The starting design is an 88-residue minibinder with three helices, set against uracil phosphoribosyltransferase from Ceramiales. All structures and binding effects described here are computed predictions, not laboratory measurements.

Target sequence: MTLNIYTISHPIIQFLASSIINQNTEQNVYEKNCQYIGLLFIYEVLRKYTKIEELYIKKMYSTKNFYLINLQTKFYIFTDLSKNYKMVTEIKILLPNIEIIHIEYRNNDTMNKNTENNIKHIKIKYSNIKIFILDEIVNNEQIIKIIKYLETQTKISLNNIILACIACYDDILHKLDNIYPQLKVYTTKIVYRHKQINNN

Starting design: GKMSKKEKEKKRKRNKKEIEELLKEIFRLYMEIHDGKSVEFGEVLMDILRKNVKRMGLESAVRMLRKHAARKRPALKKHKAEKKRKKN

Modelled complex:
């Protein structure tokens, strides 16, 4: 497998991820843990894309580190807001310039018309856009359709697309590796499906 | 067949009305799940939702908001049940 998979091993992040996956978690704890892990994921991912030296050279700004993130790169979070809203509120406070775009993929349908319109308004200038596709659990091929749409319809480079999910199924990762071996995937856990022995 | 211009306008008005009612319900559900705390995060959520509604077609916005509310209603019911067990 040549896919770039980054499994975040920090004990606090692993603890939060386990509480999200565990169906016995009380509702208020689950909500809070989703908020925390949404923030901590972006913290870890942003370290790779937010170099102080590069931002300082282009602008004479600010005595605060926060300005360094926003000067060169436009960040988008693409997520299903009916499902994943809990993970985006803190990051919006931290990075008010980050843009959160609702996406929805139902069964084998194409993206909805308005997600297509939002994506088409993203101007591709080849180096200053990062798109984070955010999901809780990636367990089906819908993610592949989203990435294919972004690659083919919007001319967004695969190098500027990052998949961020709490958990991802191994069989989906293998499919992604076959089609998009350059894709960067951040997760906390890889889930394996056991082959069911139907005749035994 | 195809919808007339009058029928399309009537549906558009219904969708706009439903969007406003769903946004009010979503905020209320959020505040109840959090026991009236974290108003700041509730307001950020509403800003995110409103920005996306502006970019979406009305039918798609209604569908997204309906799904959002449908997830929050059972979450509130679970929260209330958990609160009762702790009091008793």
């Amino acid at each position: 497998m040549t896919l770039n998979i980054y499994t975040i091993s920090h004990p606090i992040i692993q603890f939060l991820a386990s509480s999200i996956i565990n169906q016995n978690t009380e509702q208020n704890v689950y909500e809070k843990n989703c908020q925390y892990i949404g923030l901590l994921f972006i913290y870890e991912v942003l370290r790779k894309y937010t170099k102080i030296e590069e931002l300082y050279i282009k602008k004479m700004y600010s005595t605060k580190n926060f300005y360094l993130i926003n000067l060169q790169t436009k960040f988008y979070i693409f997520t299903d807001l009916s499902k994943n809203y809990k993970m985006v509120t803190e990051i919006k406070i931290l990075l008010p310039n980050i843009e959160i775009i609702h996406i929805e993929y139902r069964n084998n349908d194409t993206m909805n018309k308005n997600t297509e319109n939002n994506i088409k308004h993203i101007k591709i200038k080849y180096s200053n856009i990062k798109i984070f596709i955010l999901d809780e659990i990636v367990n089906n091929e819908q993610i592949i359709k989203i990435i294919k749409y972004l690659e083919t319809q919007t001319k967004i480079s695969l190098n500027n697309i990052i998949l961020a999910c709490i958990a991802c199924y191994d069989d989906i990762l293998h499919k992604l590796d076959n089609i998009y071996p350059q894709l960067k995937v951040y997760t906390t856990k890889i889930v394996y499906r056991h082959k069911q022995i139907n005749n035994n | 067949g195809k919808m007339s211009k009058k029928e399309k306008e009537k549906k558009r008005k219904r969708n706009k009305k439903e969007i406003e009612e769903l946004l009010k319900e979503i905020f209320r559900l959020y505040m109840e799940i959090h026991d009236g705390k974290s108003v700041e995060f509730g307001e950020v959520l509403m800003d995110i939702l409103r920005k996306n509604v502006k970019r979406m077609g009305l039918e798609s916005a209604v569908r997204m908001l309906r799904k959002h509310a449908a997830r929050k209603r059972p979450a509130l019911k679970k929260h209330k049940a958990e609160k009762k067990r702790k009091k008793n």

The binder's second helix lays F41, V44, L45, I48 and L49 across a largely nonpolar surface that includes target L81, Y85, T89, I93 and I100. Further along, binder N52 hydrogen-bonds to the target backbone. The third helix runs past target Y85 toward target E26, while the first touches target E31.

Each candidate alters the parent sequence, the best binder design so far, and its substitutions carry forward only if it improves on that parent.

By the model's reckoning, the K72L variant is a stronger binder than the starting design. Binder K72 both hydrogen-bonds to target Y85 and rests against it. Leucine keeps only the packing, which suggests that a nonpolar neighbor suits this aromatic ring. Binder Y30 also comes to lie against the same tyrosine, while binder H68 loses a hydrogen bond to the target backbone. K72L enters the parent sequence.

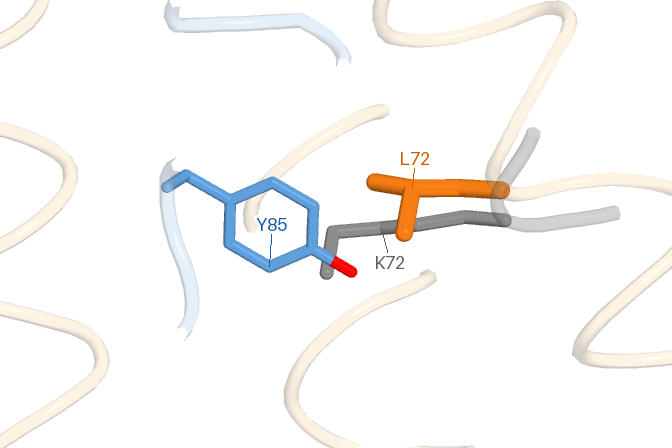
K72L beside target Y85, with the old side chain in gray, the new one in orange and the target residue in blue. These views use one predicted model apiece and draw its polar contacts as dashes; some don't hold up in repeat predictions, and the text doesn't count them.

D35Q+R71M probably brings a large loss in affinity. In the parent, binder D35 only grazes target N28, and binder R71 lies against target K83. The variant cannot be placed reliably on the target, so the contacts do not show which substitution does the harm.

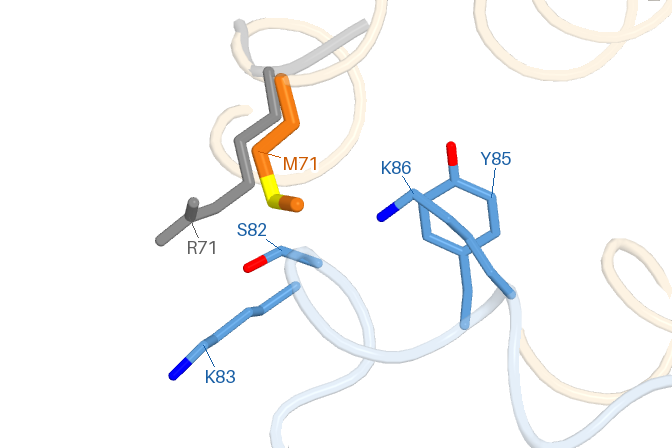
R71M overlaid on the parent's pose, with target S82, K83, Y85 and K86.

As a variant of the parent sequence, Y30F is predicted to be a far weaker binder. Phenylalanine retains the ring that meets target Y85 but lacks the hydroxyl that hydrogen-bonds to target Q35. No dependable binding arrangement emerges, suggesting that this parent relies on that bond.

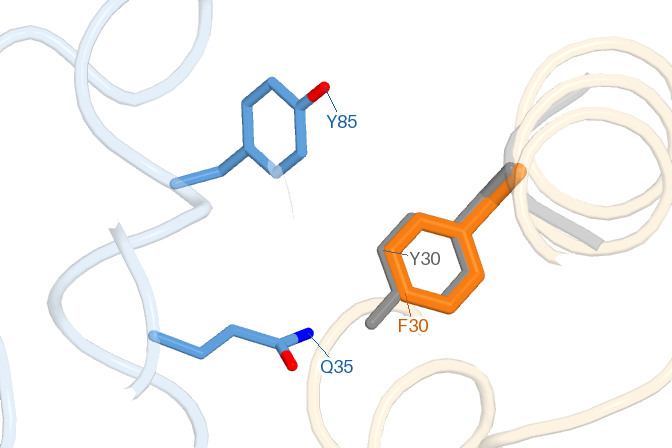
Y30F overlaid on the parent's pose, with target Q35 and Y85.

With Y30F+M56K, the binder's computed affinity falls sharply. The hydroxyl is again missing, and a charged lysine replaces the methionine that sits against target H102. The pose remains uncertain: M56K offers no rescue, though its own cost is unknown.

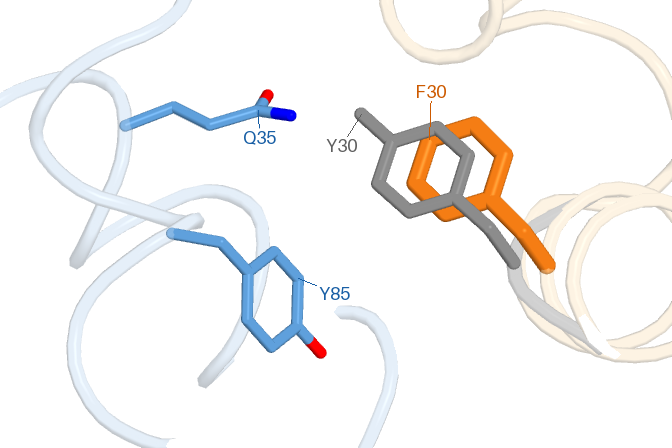
Y30F from the double substitution, overlaid on the parent's pose with target Q35 and Y85.

The model rates the R63E variant about as good a binder as the parent sequence. Binder R63 lies against target R106, so reversing its charge might be expected to help. The shorter glutamate hardly reaches that arginine, however, and lost packing may offset the relief from repulsion.

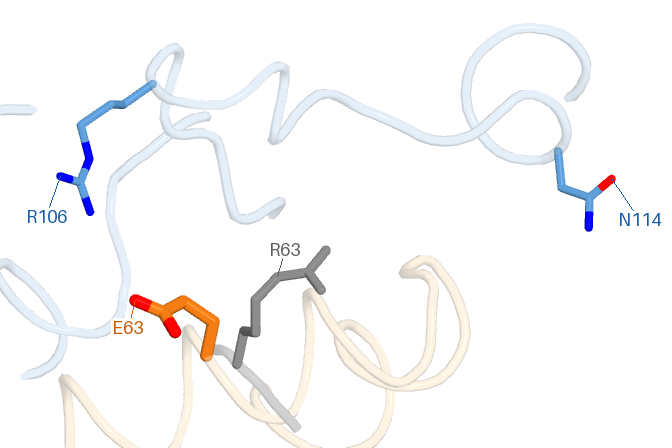
R63E with target R106 and N114.

K16E+V44T probably makes no real difference to affinity. Binder position 16 has no persistent target contact with either side chain. Threonine, branched like valine and similar in size, preserves the packing against target T89, K92 and I93.

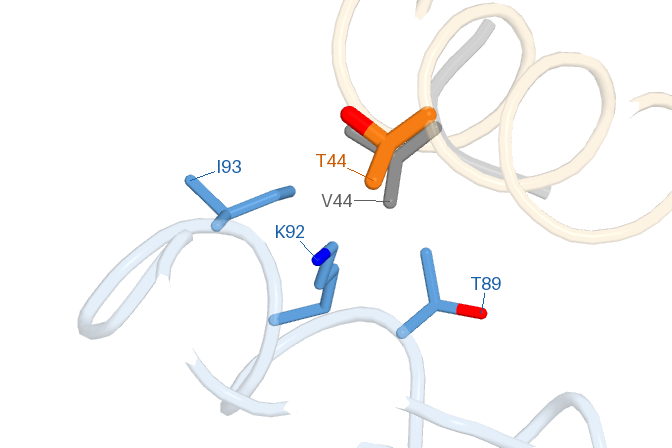
V44T with target T89, K92 and I93.

Relative to the parent sequence, V44A+R55H+R63E is predicted to be about equally effective as a binder. Alanine reaches only target I93, histidine gives up the salt bridge to target E99, and glutamate makes no lasting contact. Binder I48 gains packing against target V88, which may compensate in part. The parent stays unchanged.

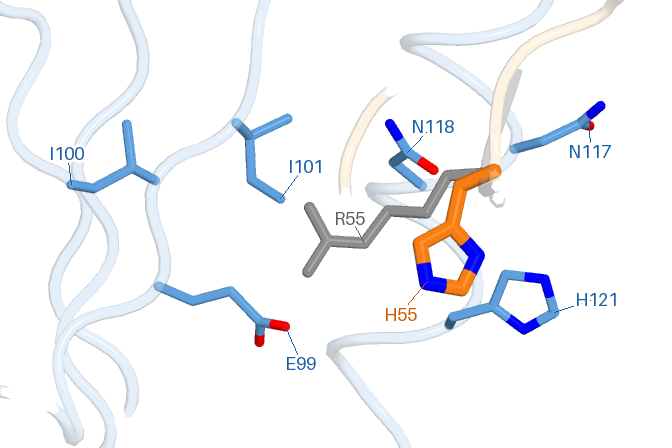
R55H with target E99, I100, I101, N117, N118 and H121.

When E40K+M56I+M64V modifies the binder, its predicted affinity drops steeply. Binder position 40 nearly loses touch with target I93, and position 56 shifts from target H102 to target N114, although binder V64 still meets the histidine. Short, branched side chains may fit here less well than flexible methionines, but the three effects cannot be separated.

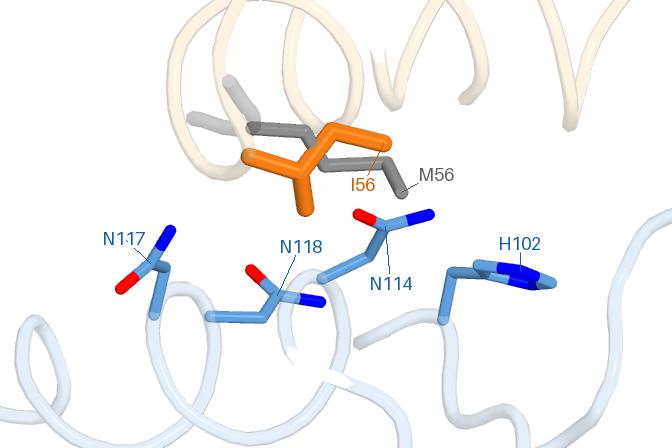
M56I with target H102, N114, N117 and N118.

By the model's estimate, the S60A candidate binds about as well as the parent sequence. Serine merely brushes target N114, and alanine has no stable contact, so the hydroxyl appears to contribute little.

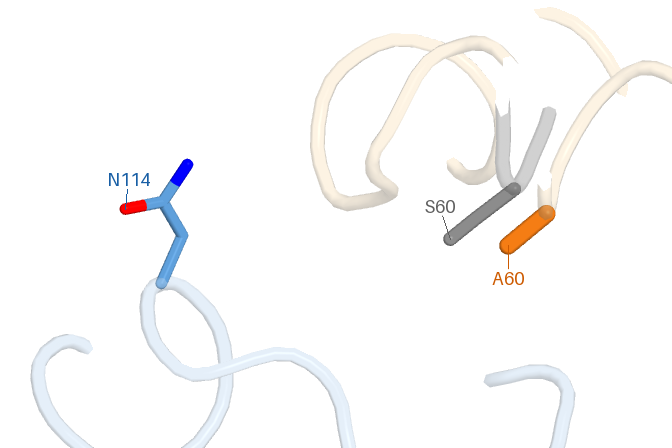
S60A with target N114.

The expected result of R71L+L72F is a large loss in affinity. The parent's R71 and L72 rest on target K83 and Y85, respectively, whereas the variant has no well-defined placement. Losing the long arginine or crowding the tyrosine with a bulkier ring could each be responsible.

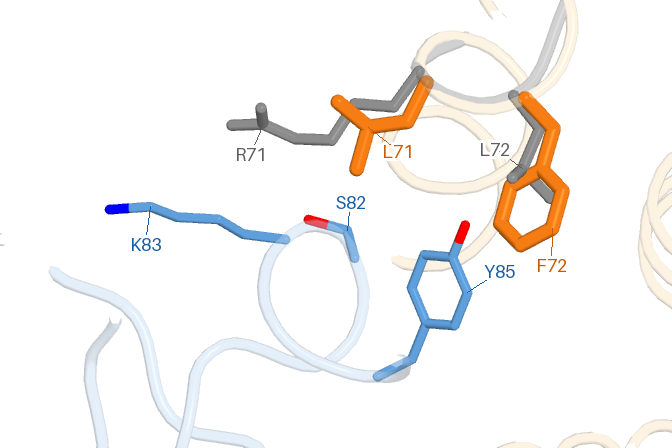
R71L+L72F overlaid on the parent's pose, with target S82, K83 and Y85.

As a variant of the parent sequence, K78F+K86E is a much weaker binder in the model. Binder K78 only skims target T25 and Q27, but binder K86 forms a salt bridge with target E26. Turning that attraction into repulsion is a plausible cause, though there is no trustworthy pose to confirm it, and K78F may contribute.

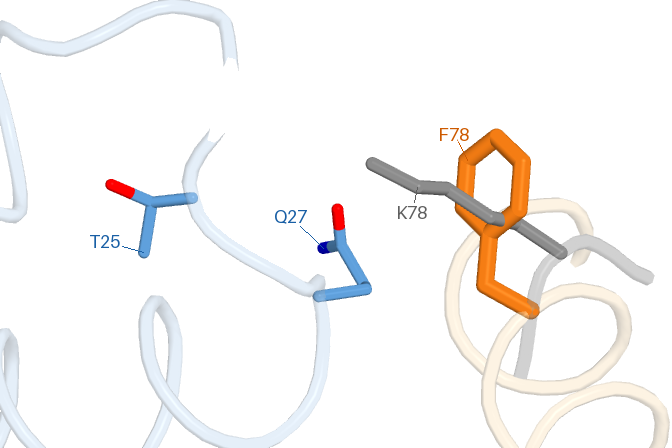
K78F with target T25 and Q27.

N52Q lengthens a binder side chain by one methylene group, and computed affinity falls. Glutamine keeps the hydrogen bonds to the backbone of target I100 and H102 and even adds local packing, while binder E40 loses contact with target I93. These contacts do not clearly explain the decline; the longer amide may simply fit less comfortably.

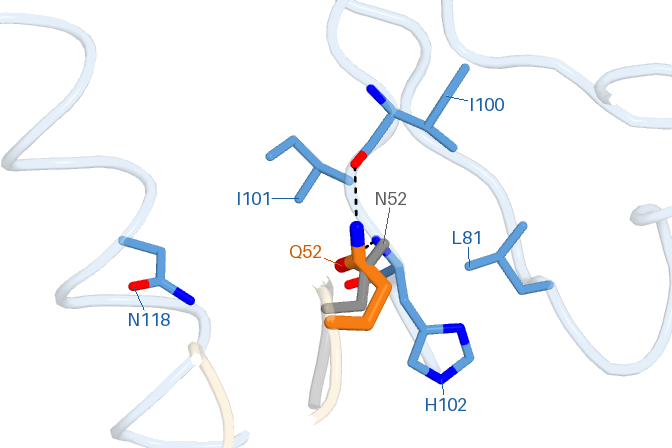
N52Q with target L81, I100, I101, H102 and N118.

The model judges H34L+R71I+A75R a weaker binder than the parent sequence. Binder position 34 loses its faint contacts, and position 71 moves from target K83 to target S82. Where alanine met target Q27, the new arginine forms a salt bridge with target E31 and a hydrogen bond to target Y85, but also approaches the positive target K86. The bond from binder Y30 to target Q35 disappears, as does packing by binder I33 and E40. Together, these costs seem to outweigh the new polar contacts.

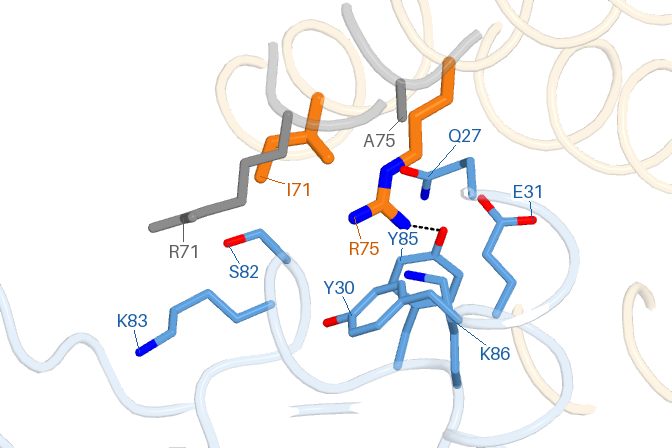
A75R and R71I with target residues including Q27, E31, S82, K83, Y85 and K86.

For Y30F+S38D+F41P, the prediction is a gain in affinity. Binder S38 has no regular partner, whereas aspartate in this loop forms a salt bridge with target K32. Proline, often tolerated near the start of a helix, keeps contact with target I93 but gives up target T89 and E90. Binder F30 still rests on target Y85, without the bond to target Q35. Since Y30F alone is harmful, one or both companions apparently make the hydroxyl dispensable. All three substitutions enter the parent sequence.

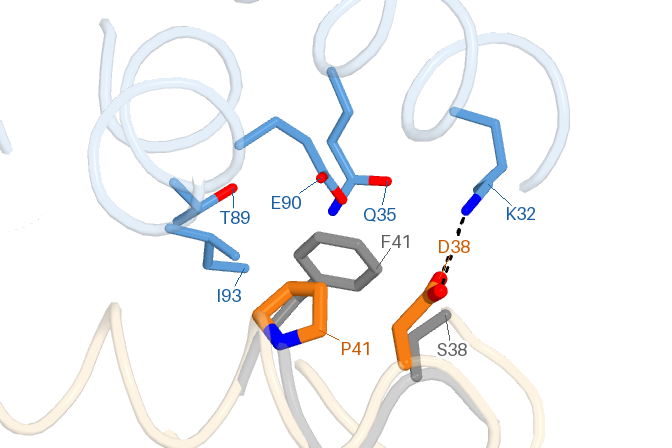
F41P and S38D with target K32, Q35, T89, E90 and I93.

Compared with this new parent, H34Y+K78Y+H79Q is predicted to bind far more weakly. Binder H34 lightly touches target E31, K32 and Q35, while binder K78 and H79 both lie against target Q27. The tyrosines may be too bulky for this polar edge, but without a reliable pose the cause is unresolved.

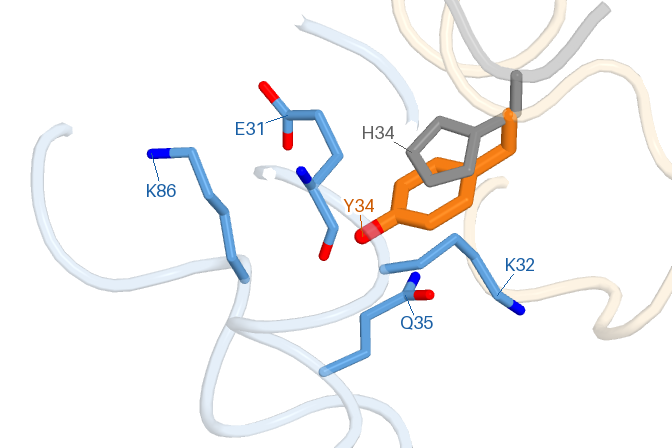
H34Y overlaid on the parent's pose, with target E31, K32, Q35 and K86.

V44A trims a binder side chain, and modelled affinity falls sharply. Valine packs against target K92 and I93; with alanine, the model finds no convincing complex. The same substitution is tolerated alongside R55H+R63E in the earlier parent, which still has F41. Perhaps, once that large neighbor becomes proline, the patch cannot spare more nonpolar bulk.

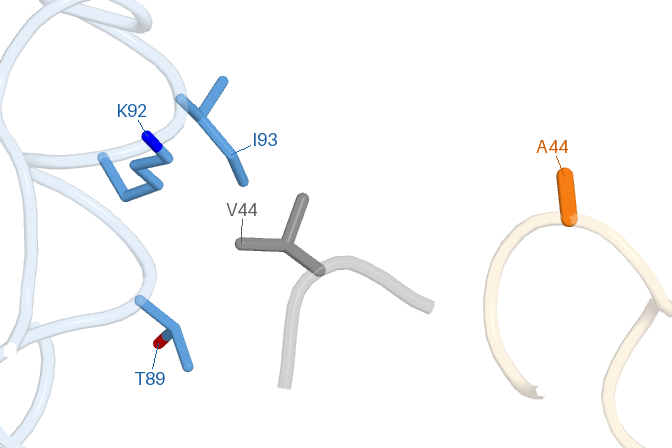
V44A overlaid on the parent's pose, with target T89, K92 and I93.

By the model's reckoning, the K86R candidate is about as good a binder as the parent sequence. Both side chains form the salt bridge with target E26, suggesting that charge matters more here than shape. Lysine stays.

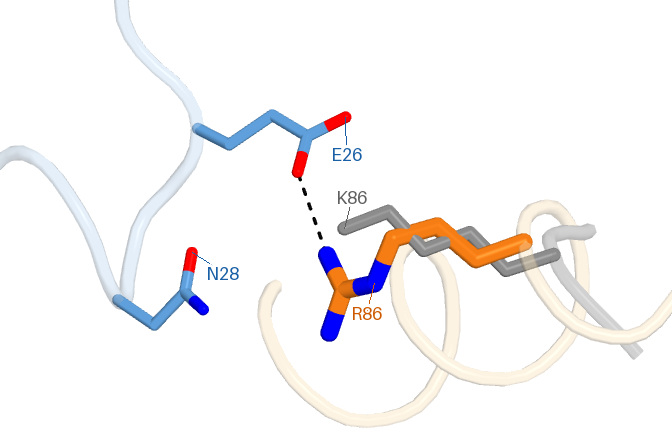
K86R with target E26 and N28.

G57M+H68L is expected to bring a gain in affinity. Binder G57 scarcely reaches target N114, whereas methionine lies against target N112, which also gains hydrogen bonding with the backbone of binder R55. Leucine keeps the histidine's contacts with target S82 and Y85 while offering a less polar surface. Binder L45 adds packing against target T89, although binder K67 loses a salt bridge to target D80. Either substitution could account for the improvement, and both are kept.

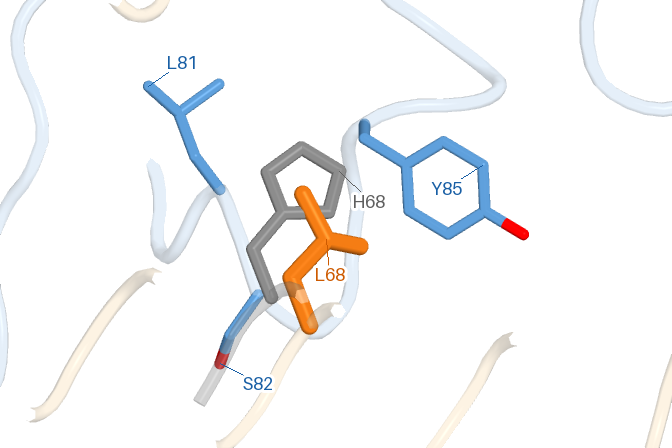
H68L with target L81, S82 and Y85.

The best design overall carries Y30F+S38D+F41P+G57M+H68L+K72L. It is predicted to bind far better than the starting design, with a confidently modelled interface.

Final design: GKMSKKEKEKKRKRNKKEIEELLKEIFRLFMEIHDGKDVEPGEVLMDILRKNVKRMMLESAVRMLRKLAARLRPALKKHKAEKKRKKN

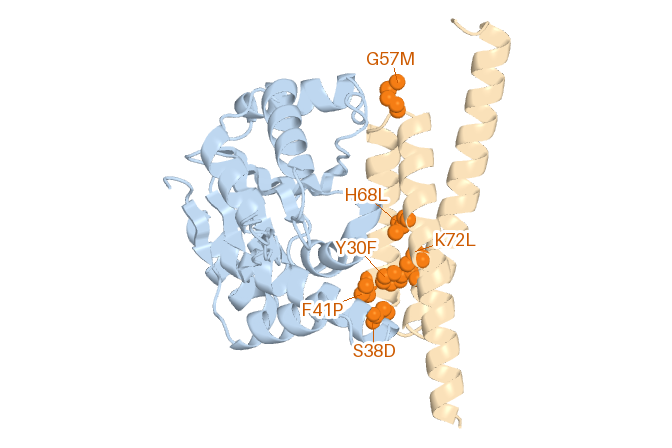
The final complex, with the target in pale blue, the binder in pale orange and side chains that differ from the start as orange spheres.

The predictions favor a nonpolar center, with binder V44, L45, I48 and L49 covering the surface around target L81, T89 and I93, and binder F30, L68 and L72 gathered around target Y85. Beside it, they favor asparagine over glutamine at binder position 52 for bonding to the target backbone. Binder methionines 56 and 64 cover target H102, and binder M57 reaches target N112, though none is tested alone. At the edges, the favored design matches charges, with binder D38 facing target K32 and a lysine or arginine at binder position 86 facing target E26.

The predictions discourage removing the hydroxyl at binder position 30 without the accompanying changes at 38 and 41, or shrinking V44 to alanine once those changes are present. They also suggest caution in replacing binder H34 or R71 or reversing the charge of binder K86, since every candidate that does so fares worse, although each carries other substitutions too.